# Fitting a nanobody to the tyrosine-protein kinase PtkA

The site considered here, on the tyrosine-protein kinase PtkA from an unclassified Eggerthella, mixes hydrophobic side chains with charged groups and exposed loop backbone. A binder has to cover the greasy parts while finding partners for any polar atoms it takes away from water.

The target sequence: MSDTFISLKPKRDVALFDLDGTVLDTYAPILESMRYATKTVFGEALPDSKLVSMVGQPLVTQMQAFAAERGCGSEIADELTRVYREYNERDLDEKSFPFPGIPEAIASLKNAGFTVGVVTSKRAVLATKSLKAHGLFDAFACVNGAEDSTAHKPDPDPLLTAAKKLGVSPDRCVYVGDSPYDLQAAHAANMPCVGVTWGKFFGRDILLEQMPSVLIASPEELVGAIEFAAIH

The starting binder, a nanobody of 119 residues: EVQLVESGGGLVQPGGSLRLSCAASGRTSSIFNMGWFRQAPGQEREFVALIRLKLDREDYSDSAKGRFTISRDNAKNTVYLQMNSLKPEDTGVYFCAARDRYEGSQKYWGQGTQVTVSS

All structures and binding outcomes here are computed, and none has been measured. Residues are numbered sequentially along each chain, not by an antibody scheme. Each variant is built on, and compared with, the current lead, meaning the best design so far.

Variant 1. Alanine in place of Arg99, in the binder's CDR3 loop, greatly weakens predicted affinity. The arginine lies against the target's His187 and Met211, and hydrogen-bonds to that histidine and to the backbone of target Gln210. With alanine, the binder cannot be placed reliably on the target. A methyl group has neither the reach nor the hydrogen-bond donors of arginine, which probably explains the loss. The starting design remains the lead.

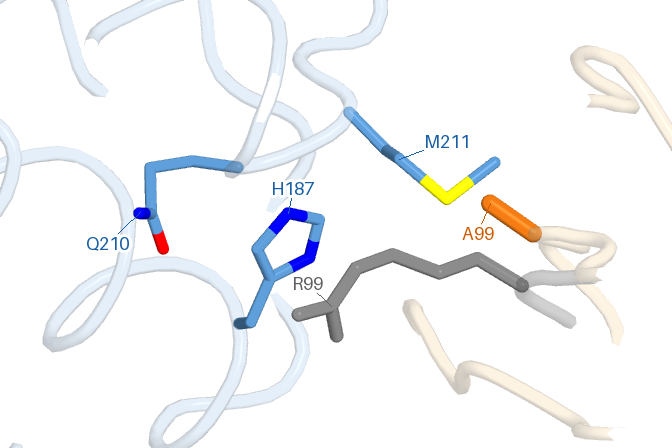
Alanine (orange) in place of binder Arg99 (gray), with target His187, Gln210 and Met211 in blue. In every panel, a dashed line is a polar contact in that particular model; the text follows the consensus of the predictions, so the two can differ.

Variant 2. The predicted outcome for valine in place of Met34 and alanine in place of Ser105 is a gain over the current lead. Position 34, in CDR1, only grazes target Met211 with either residue. In CDR3, Ser105 makes a backbone-to-backbone hydrogen bond with target His187, whereas Ala105 rests against target Ala188, a natural pairing of small nonpolar groups. Elsewhere, binder Phe32 now meets target His187, and the backbone of binder Gly104 bonds to target Asn190. The loops may be settling more snugly, though neither substitution can be credited alone. Both are carried forward.

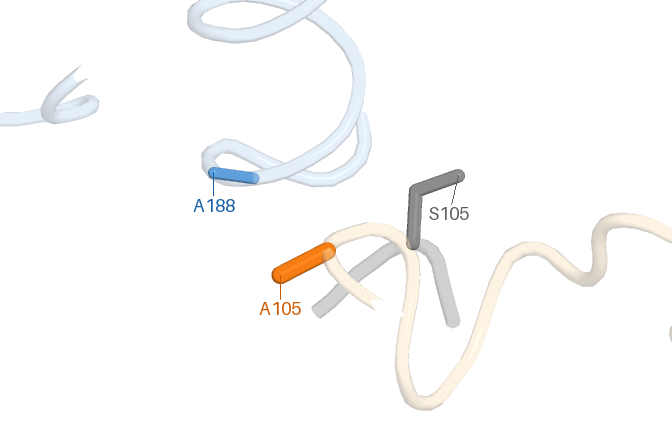
Alanine in place of binder Ser105 beside target Ala188, with the earlier binder laid onto the new pose.

Variant 3. With lysine in place of Arg99, the binder is modelled to hold the target far less tightly than the current lead does. Lysine keeps the positive charge and still lies against target His187 and Met211, but the hydrogen bonds to His187 and the Gln210 backbone disappear. Binder Arg52 also loses its bond to the backbone of target Pro212. Charge and length appear insufficient here without arginine's flat, branched array of donors. Arg99 stays.

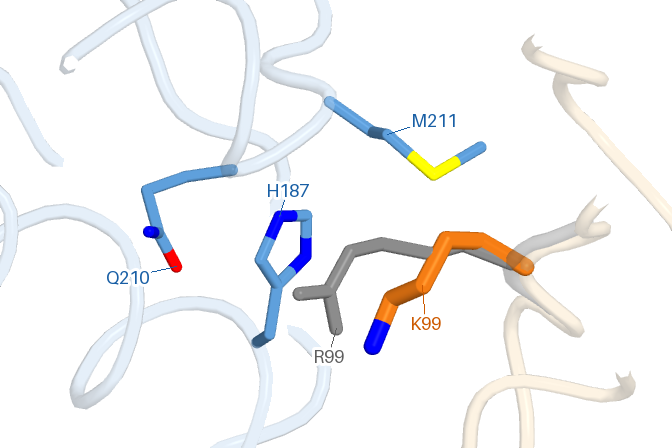
Lysine in place of binder Arg99, with target His187, Gln210 and Met211.

Variant 4. Should the binder carry arginine in place of Gly26, tyrosine in place of Arg57 and tyrosine in place of Arg99, its affinity is expected to fall sharply. In the lead, Gly26 in CDR1 has no consistent contact, Arg57 in CDR2 leans on target Phe228, and Arg99 bonds to target His187 and Gln210. The variant yields no trustworthy arrangement of the complex. Given the earlier results, losing Arg99 is the likeliest cause, although the other changes may contribute. None is kept.

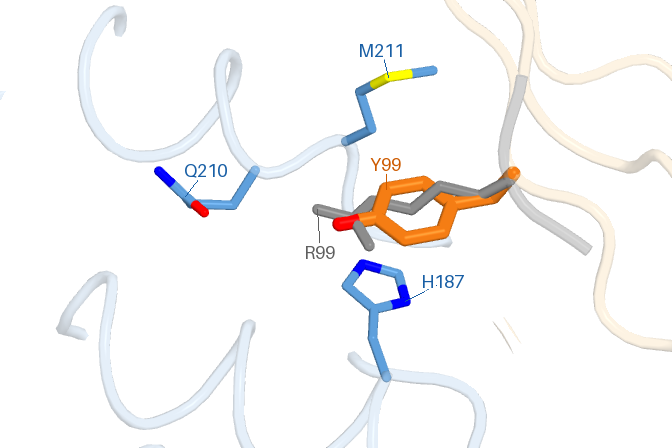
Tyrosine in place of binder Arg99, with target His187, Gln210 and Met211.

Variant 5. The predicted effect of tryptophan in place of Arg52, in CDR2, is beneficial. The arginine hydrogen-bonds to the backbone of target Pro212 and Ser213. Tryptophan preserves that bonding and also covers target Leu208 and Leu215. Its indole ring combines a donor with a broad nonpolar face, which plausibly suits a spot where bare backbone borders leucines. The binder also shifts: its Asp62 and Ala105 make backbone hydrogen bonds to target Asp205 and His187 respectively, while its Phe32 leaves His187. This variant becomes the lead.

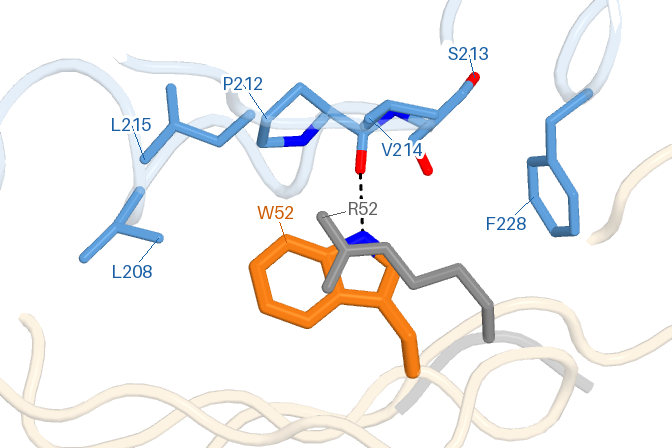
Tryptophan in place of binder Arg52, with target Leu208, Pro212, Ser213, Val214, Leu215 and Phe228.

Variant 6. Valine in place of Gly35, in CDR1, severely weakens computed affinity. The glycine makes only glancing contact with target Met211, and the valine variant finds no dependable binding position. A branched side chain may crowd the space around that methionine or disturb the nanobody's own fold. A light contact does not always mean there is room to grow, and Gly35 stays.

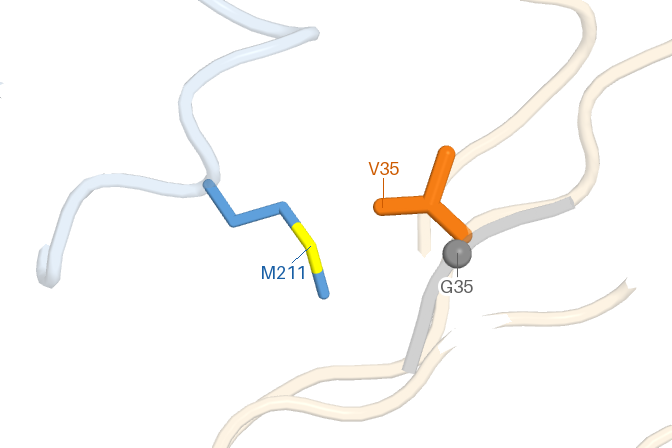
Valine in place of binder Gly35, with target Met211.

Variant 7. For tyrosine in place of Asp59 and leucine in place of Arg101, the predicted outcome is a large loss. Asp59, in CDR2, forms a salt bridge with target Arg204 and touches target Leu208. Tyrosine keeps the Leu208 contact and adds packing and a backbone bond at target Leu215, but gives up the charge pair. Binder Trp52 and Arg57 meanwhile lose their hold on Leu215, with Trp52 now touching target Ser213. In CDR3, Leu101 still meets target His232 but lacks arginine's bond to its backbone. The missing salt bridge is a plausible cause, though the two substitutions are not separated. Both are dropped.

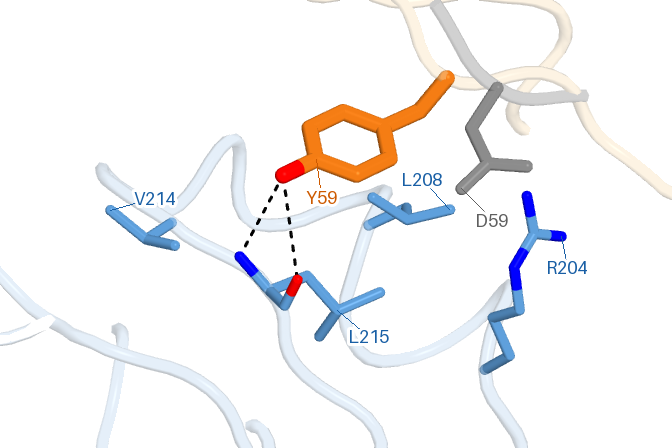
Tyrosine in place of binder Asp59, with target Arg204, Leu208, Val214 and Leu215.

Variant 8. With phenylalanine in place of Ala97 and glutamine in place of Gly104, both in CDR3, the complex is predicted to be much weaker than the current lead's. Phe97 contacts target Met211, as alanine does. Gln104 keeps the backbone bond to target Asn190 and adds packing and a hydrogen bond with target His187. However, binder Lys107 loses both target Met211 and the Glu209 backbone, and binder Arg57 releases target Leu215. The bulky ring may displace its neighbours around the methionine, but glutamine cannot be cleared. The lead is unchanged.

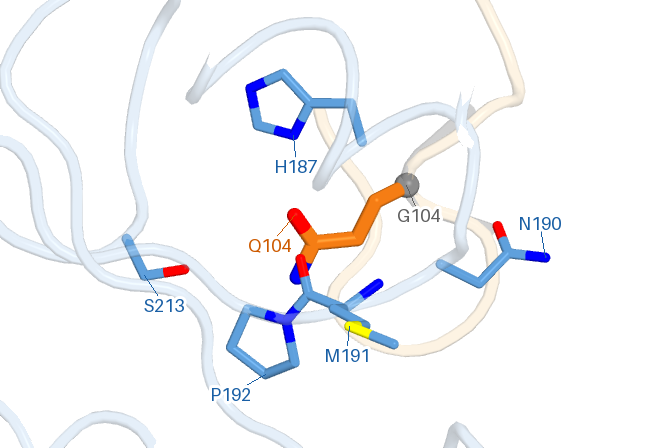
Glutamine in place of binder Gly104, with target His187, Asn190, Met191, Pro192 and Ser213.

Variant 9. Should the binder carry leucine in place of Phe32, glycine in place of Val34 and lysine in place of Leu55, its modelled affinity drops steeply. The contacts do not explain this: position 32 still meets target Ser213, position 34 still brushes target Met211, and position 55 still rests on target Phe228. Glycine might loosen the support for CDR1, or lysine might be a poorer partner for the aromatic ring. None is retained.

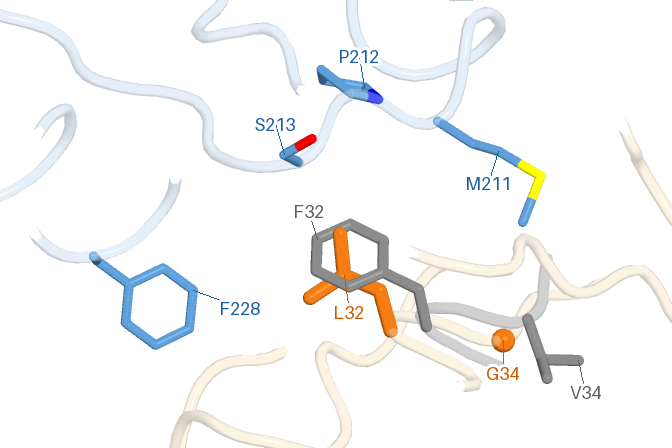
Leucine in place of binder Phe32 and glycine in place of Val34, with target Met211, Pro212, Ser213 and Phe228.

Variant 10. The computed effect of phenylalanine in place of Asn33, in CDR1, is strongly detrimental. Asparagine sits against target Met211 and hydrogen-bonds to the backbone of both Met211 and Pro212. With phenylalanine, the modelled binding position becomes uncertain. The ring cannot replace the amide's bonds and is probably too large for its place, so Asn33 stays.

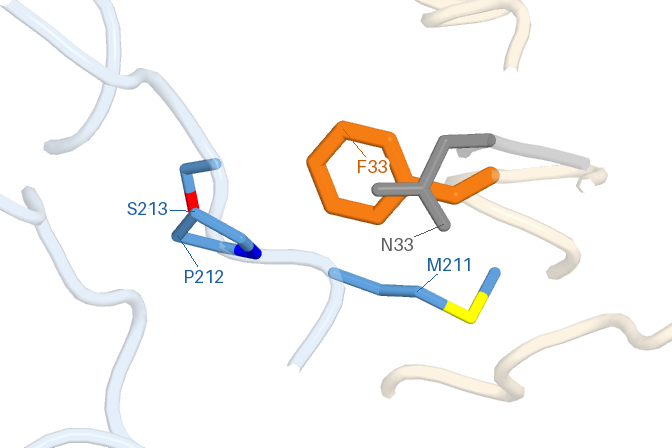
Phenylalanine in place of binder Asn33, with target Met211, Pro212 and Ser213.

Variant 11. Isoleucine in place of Leu55, tyrosine in place of Ala97 and asparagine in place of Arg101 together greatly reduce predicted affinity. In the lead these positions contact target Phe228, Met211 and His232 respectively, but the variant's placement is too uncertain to read new contacts. An aromatic residue at position 97 again accompanies a large loss, which suggests crowding near Met211 without isolating it. The lead stands.

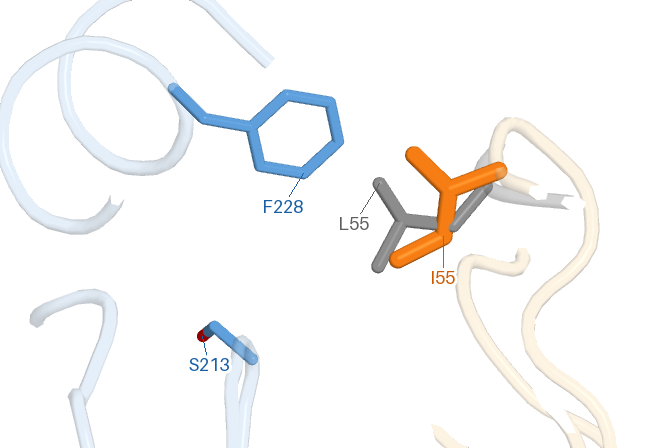
Isoleucine in place of binder Leu55 near target Ser213 and Phe228, with the variant laid onto the earlier design's pose.

Variant 12. For histidine in place of Arg99 and threonine in place of Tyr102, the expected outcome is a heavy loss. Like lysine before it, histidine touches target His187 and Met211 without reproducing arginine's hydrogen bonds. Position 102 is peripheral: tyrosine skims target Lys9 and Asn190, and threonine only the latter. Bonds from binder Arg57 to target Leu215 and from binder Gly104 to target Asn190 also vanish. The result fits a specific need for arginine at position 99, though threonine may share the blame. Neither is kept.

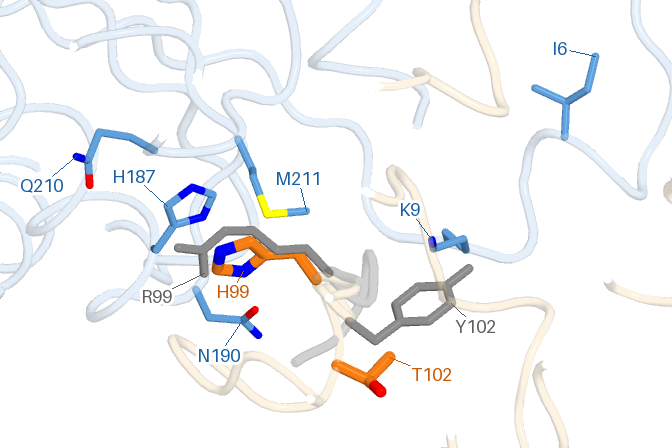
Histidine in place of binder Arg99 and threonine in place of Tyr102, with target Lys9, His187, Asn190, Gln210 and Met211.

Variant 13. With valine in place of Phe32, asparagine in place of Glu103 and leucine in place of Gly104, the binder is predicted to bind more tightly than the current lead. Phe32 rests on target Ser213, whereas valine only grazes Ser213 and His232. Position 103 stays at the fringe of target Asn190. Leu104 keeps glycine's backbone bond to Asn190 and spreads its side chain across target His187, Asn190, Met191 and Pro192. Binder Arg99 also gains a bond to the backbone of target Met211. The surface newly covered by leucine is the most evident explanation, although it is not tested alone. All three enter the lead.

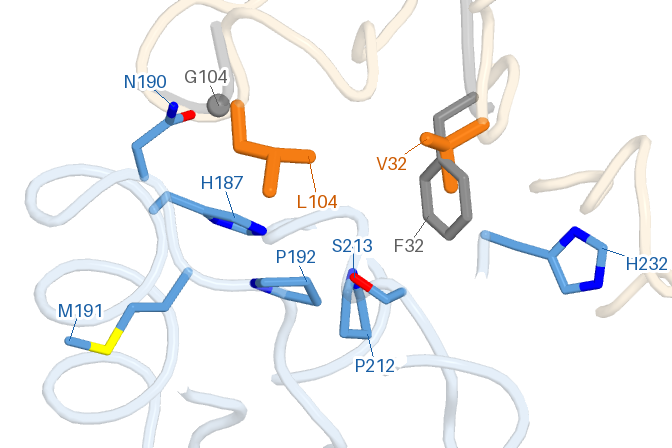
Leucine in place of binder Gly104 and valine in place of Phe32, with target His187, Asn190, Met191, Pro192, Ser213 and His232.

Variant 14. Should the binder carry methionine in place of Arg57 and asparagine in place of Arg101, its affinity is expected to hold about steady. Arg57 bonds to the backbone of target Leu215, while methionine finds no lasting contact. Asn101 keeps arginine's contact with target His232 and adds packing against target Lys9, to which its backbone also hydrogen-bonds. The changes may offset each other, or both positions may matter little. With no clear gain, the lead keeps both arginines.

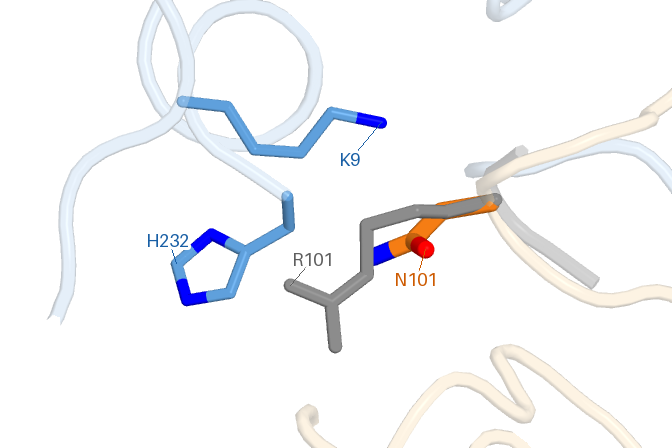
Asparagine in place of binder Arg101, with target Lys9 and His232.

Variant 15. The predicted effect of aspartate in place of Gly35, glutamate in place of Asp59 and proline in place of Ala97 is severely detrimental. In the lead, Gly35 and Ala97 sit by target Met211, and Asp59 pairs with target Arg204. No reliable complex emerges for the variant. Aspartate could bury a charge beside the methionine, proline could distort the backbone, and the longer glutamate could misalign the salt bridge, but these possibilities cannot be told apart. None of the substitutions is kept.

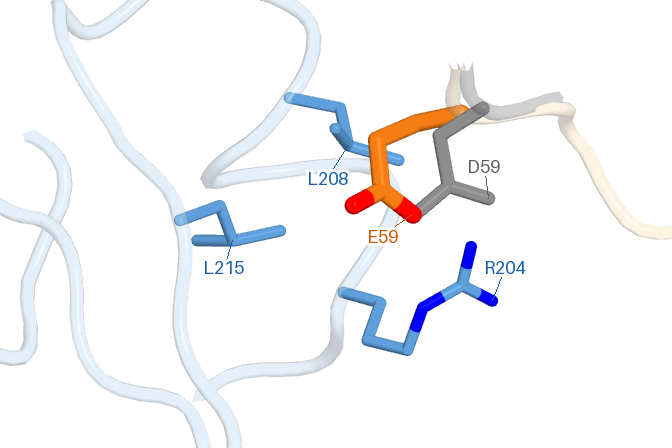
Glutamate in place of binder Asp59 near target Arg204, Leu208 and Leu215, with the variant laid onto the earlier design's pose.

The best design overall is variant 13, which differs from the start by Val32, Val34, Trp52, Asn103, Leu104 and Ala105. Its interface is modelled with confidence, and its predicted binding is far better than that of the starting nanobody.

Its sequence: EVQLVESGGGLVQPGGSLRLSCAASGRTSSIVNVGWFRQAPGQEREFVALIWLKLDREDYSDSAKGRFTISRDNAKNTVYLQMNSLKPEDTGVYFCAARDRYNLAQKYWGQGTQVTVSS

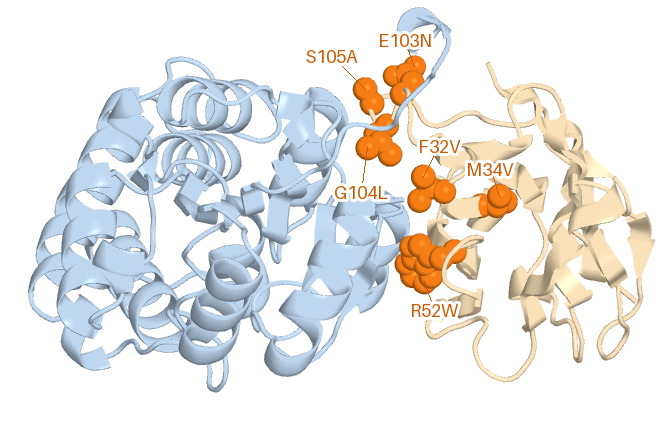
The whole final complex, with the target pale blue, the binder pale orange and the side chains that differ from the start as orange spheres.

The predictions favor a binder that surrounds target Met211 with close packing while hydrogen-bonding to the backbone on either side of it. Binder Asn33, Phe37, Leu50, Ala97, Arg99 and Lys107 all meet that methionine. The clearest preferences are for arginine at position 99, which also bonds to target His187, a compact polar amide at 33, and glycine at 35.

Around this centre, the models favor side chains that add nonpolar cover while preserving hydrogen bonds. Tryptophan at binder position 52 does so over target Leu208 and Leu215, and leucine at 104 probably does so near target Met191 and Pro192. Binder Asp59 supplies a negative partner for target Arg204, and binder Leu55 a hydrophobic one for target Phe228. Positions 57 and 101 appear more tolerant.

The predictions argue against replacing binder Arg99, even with lysine, and against added bulk at positions 33 and 35. Less directly, because the evidence comes from combined substitutions, they also discourage large rings at 97 and trading the salt bridge at 59 for extra packing.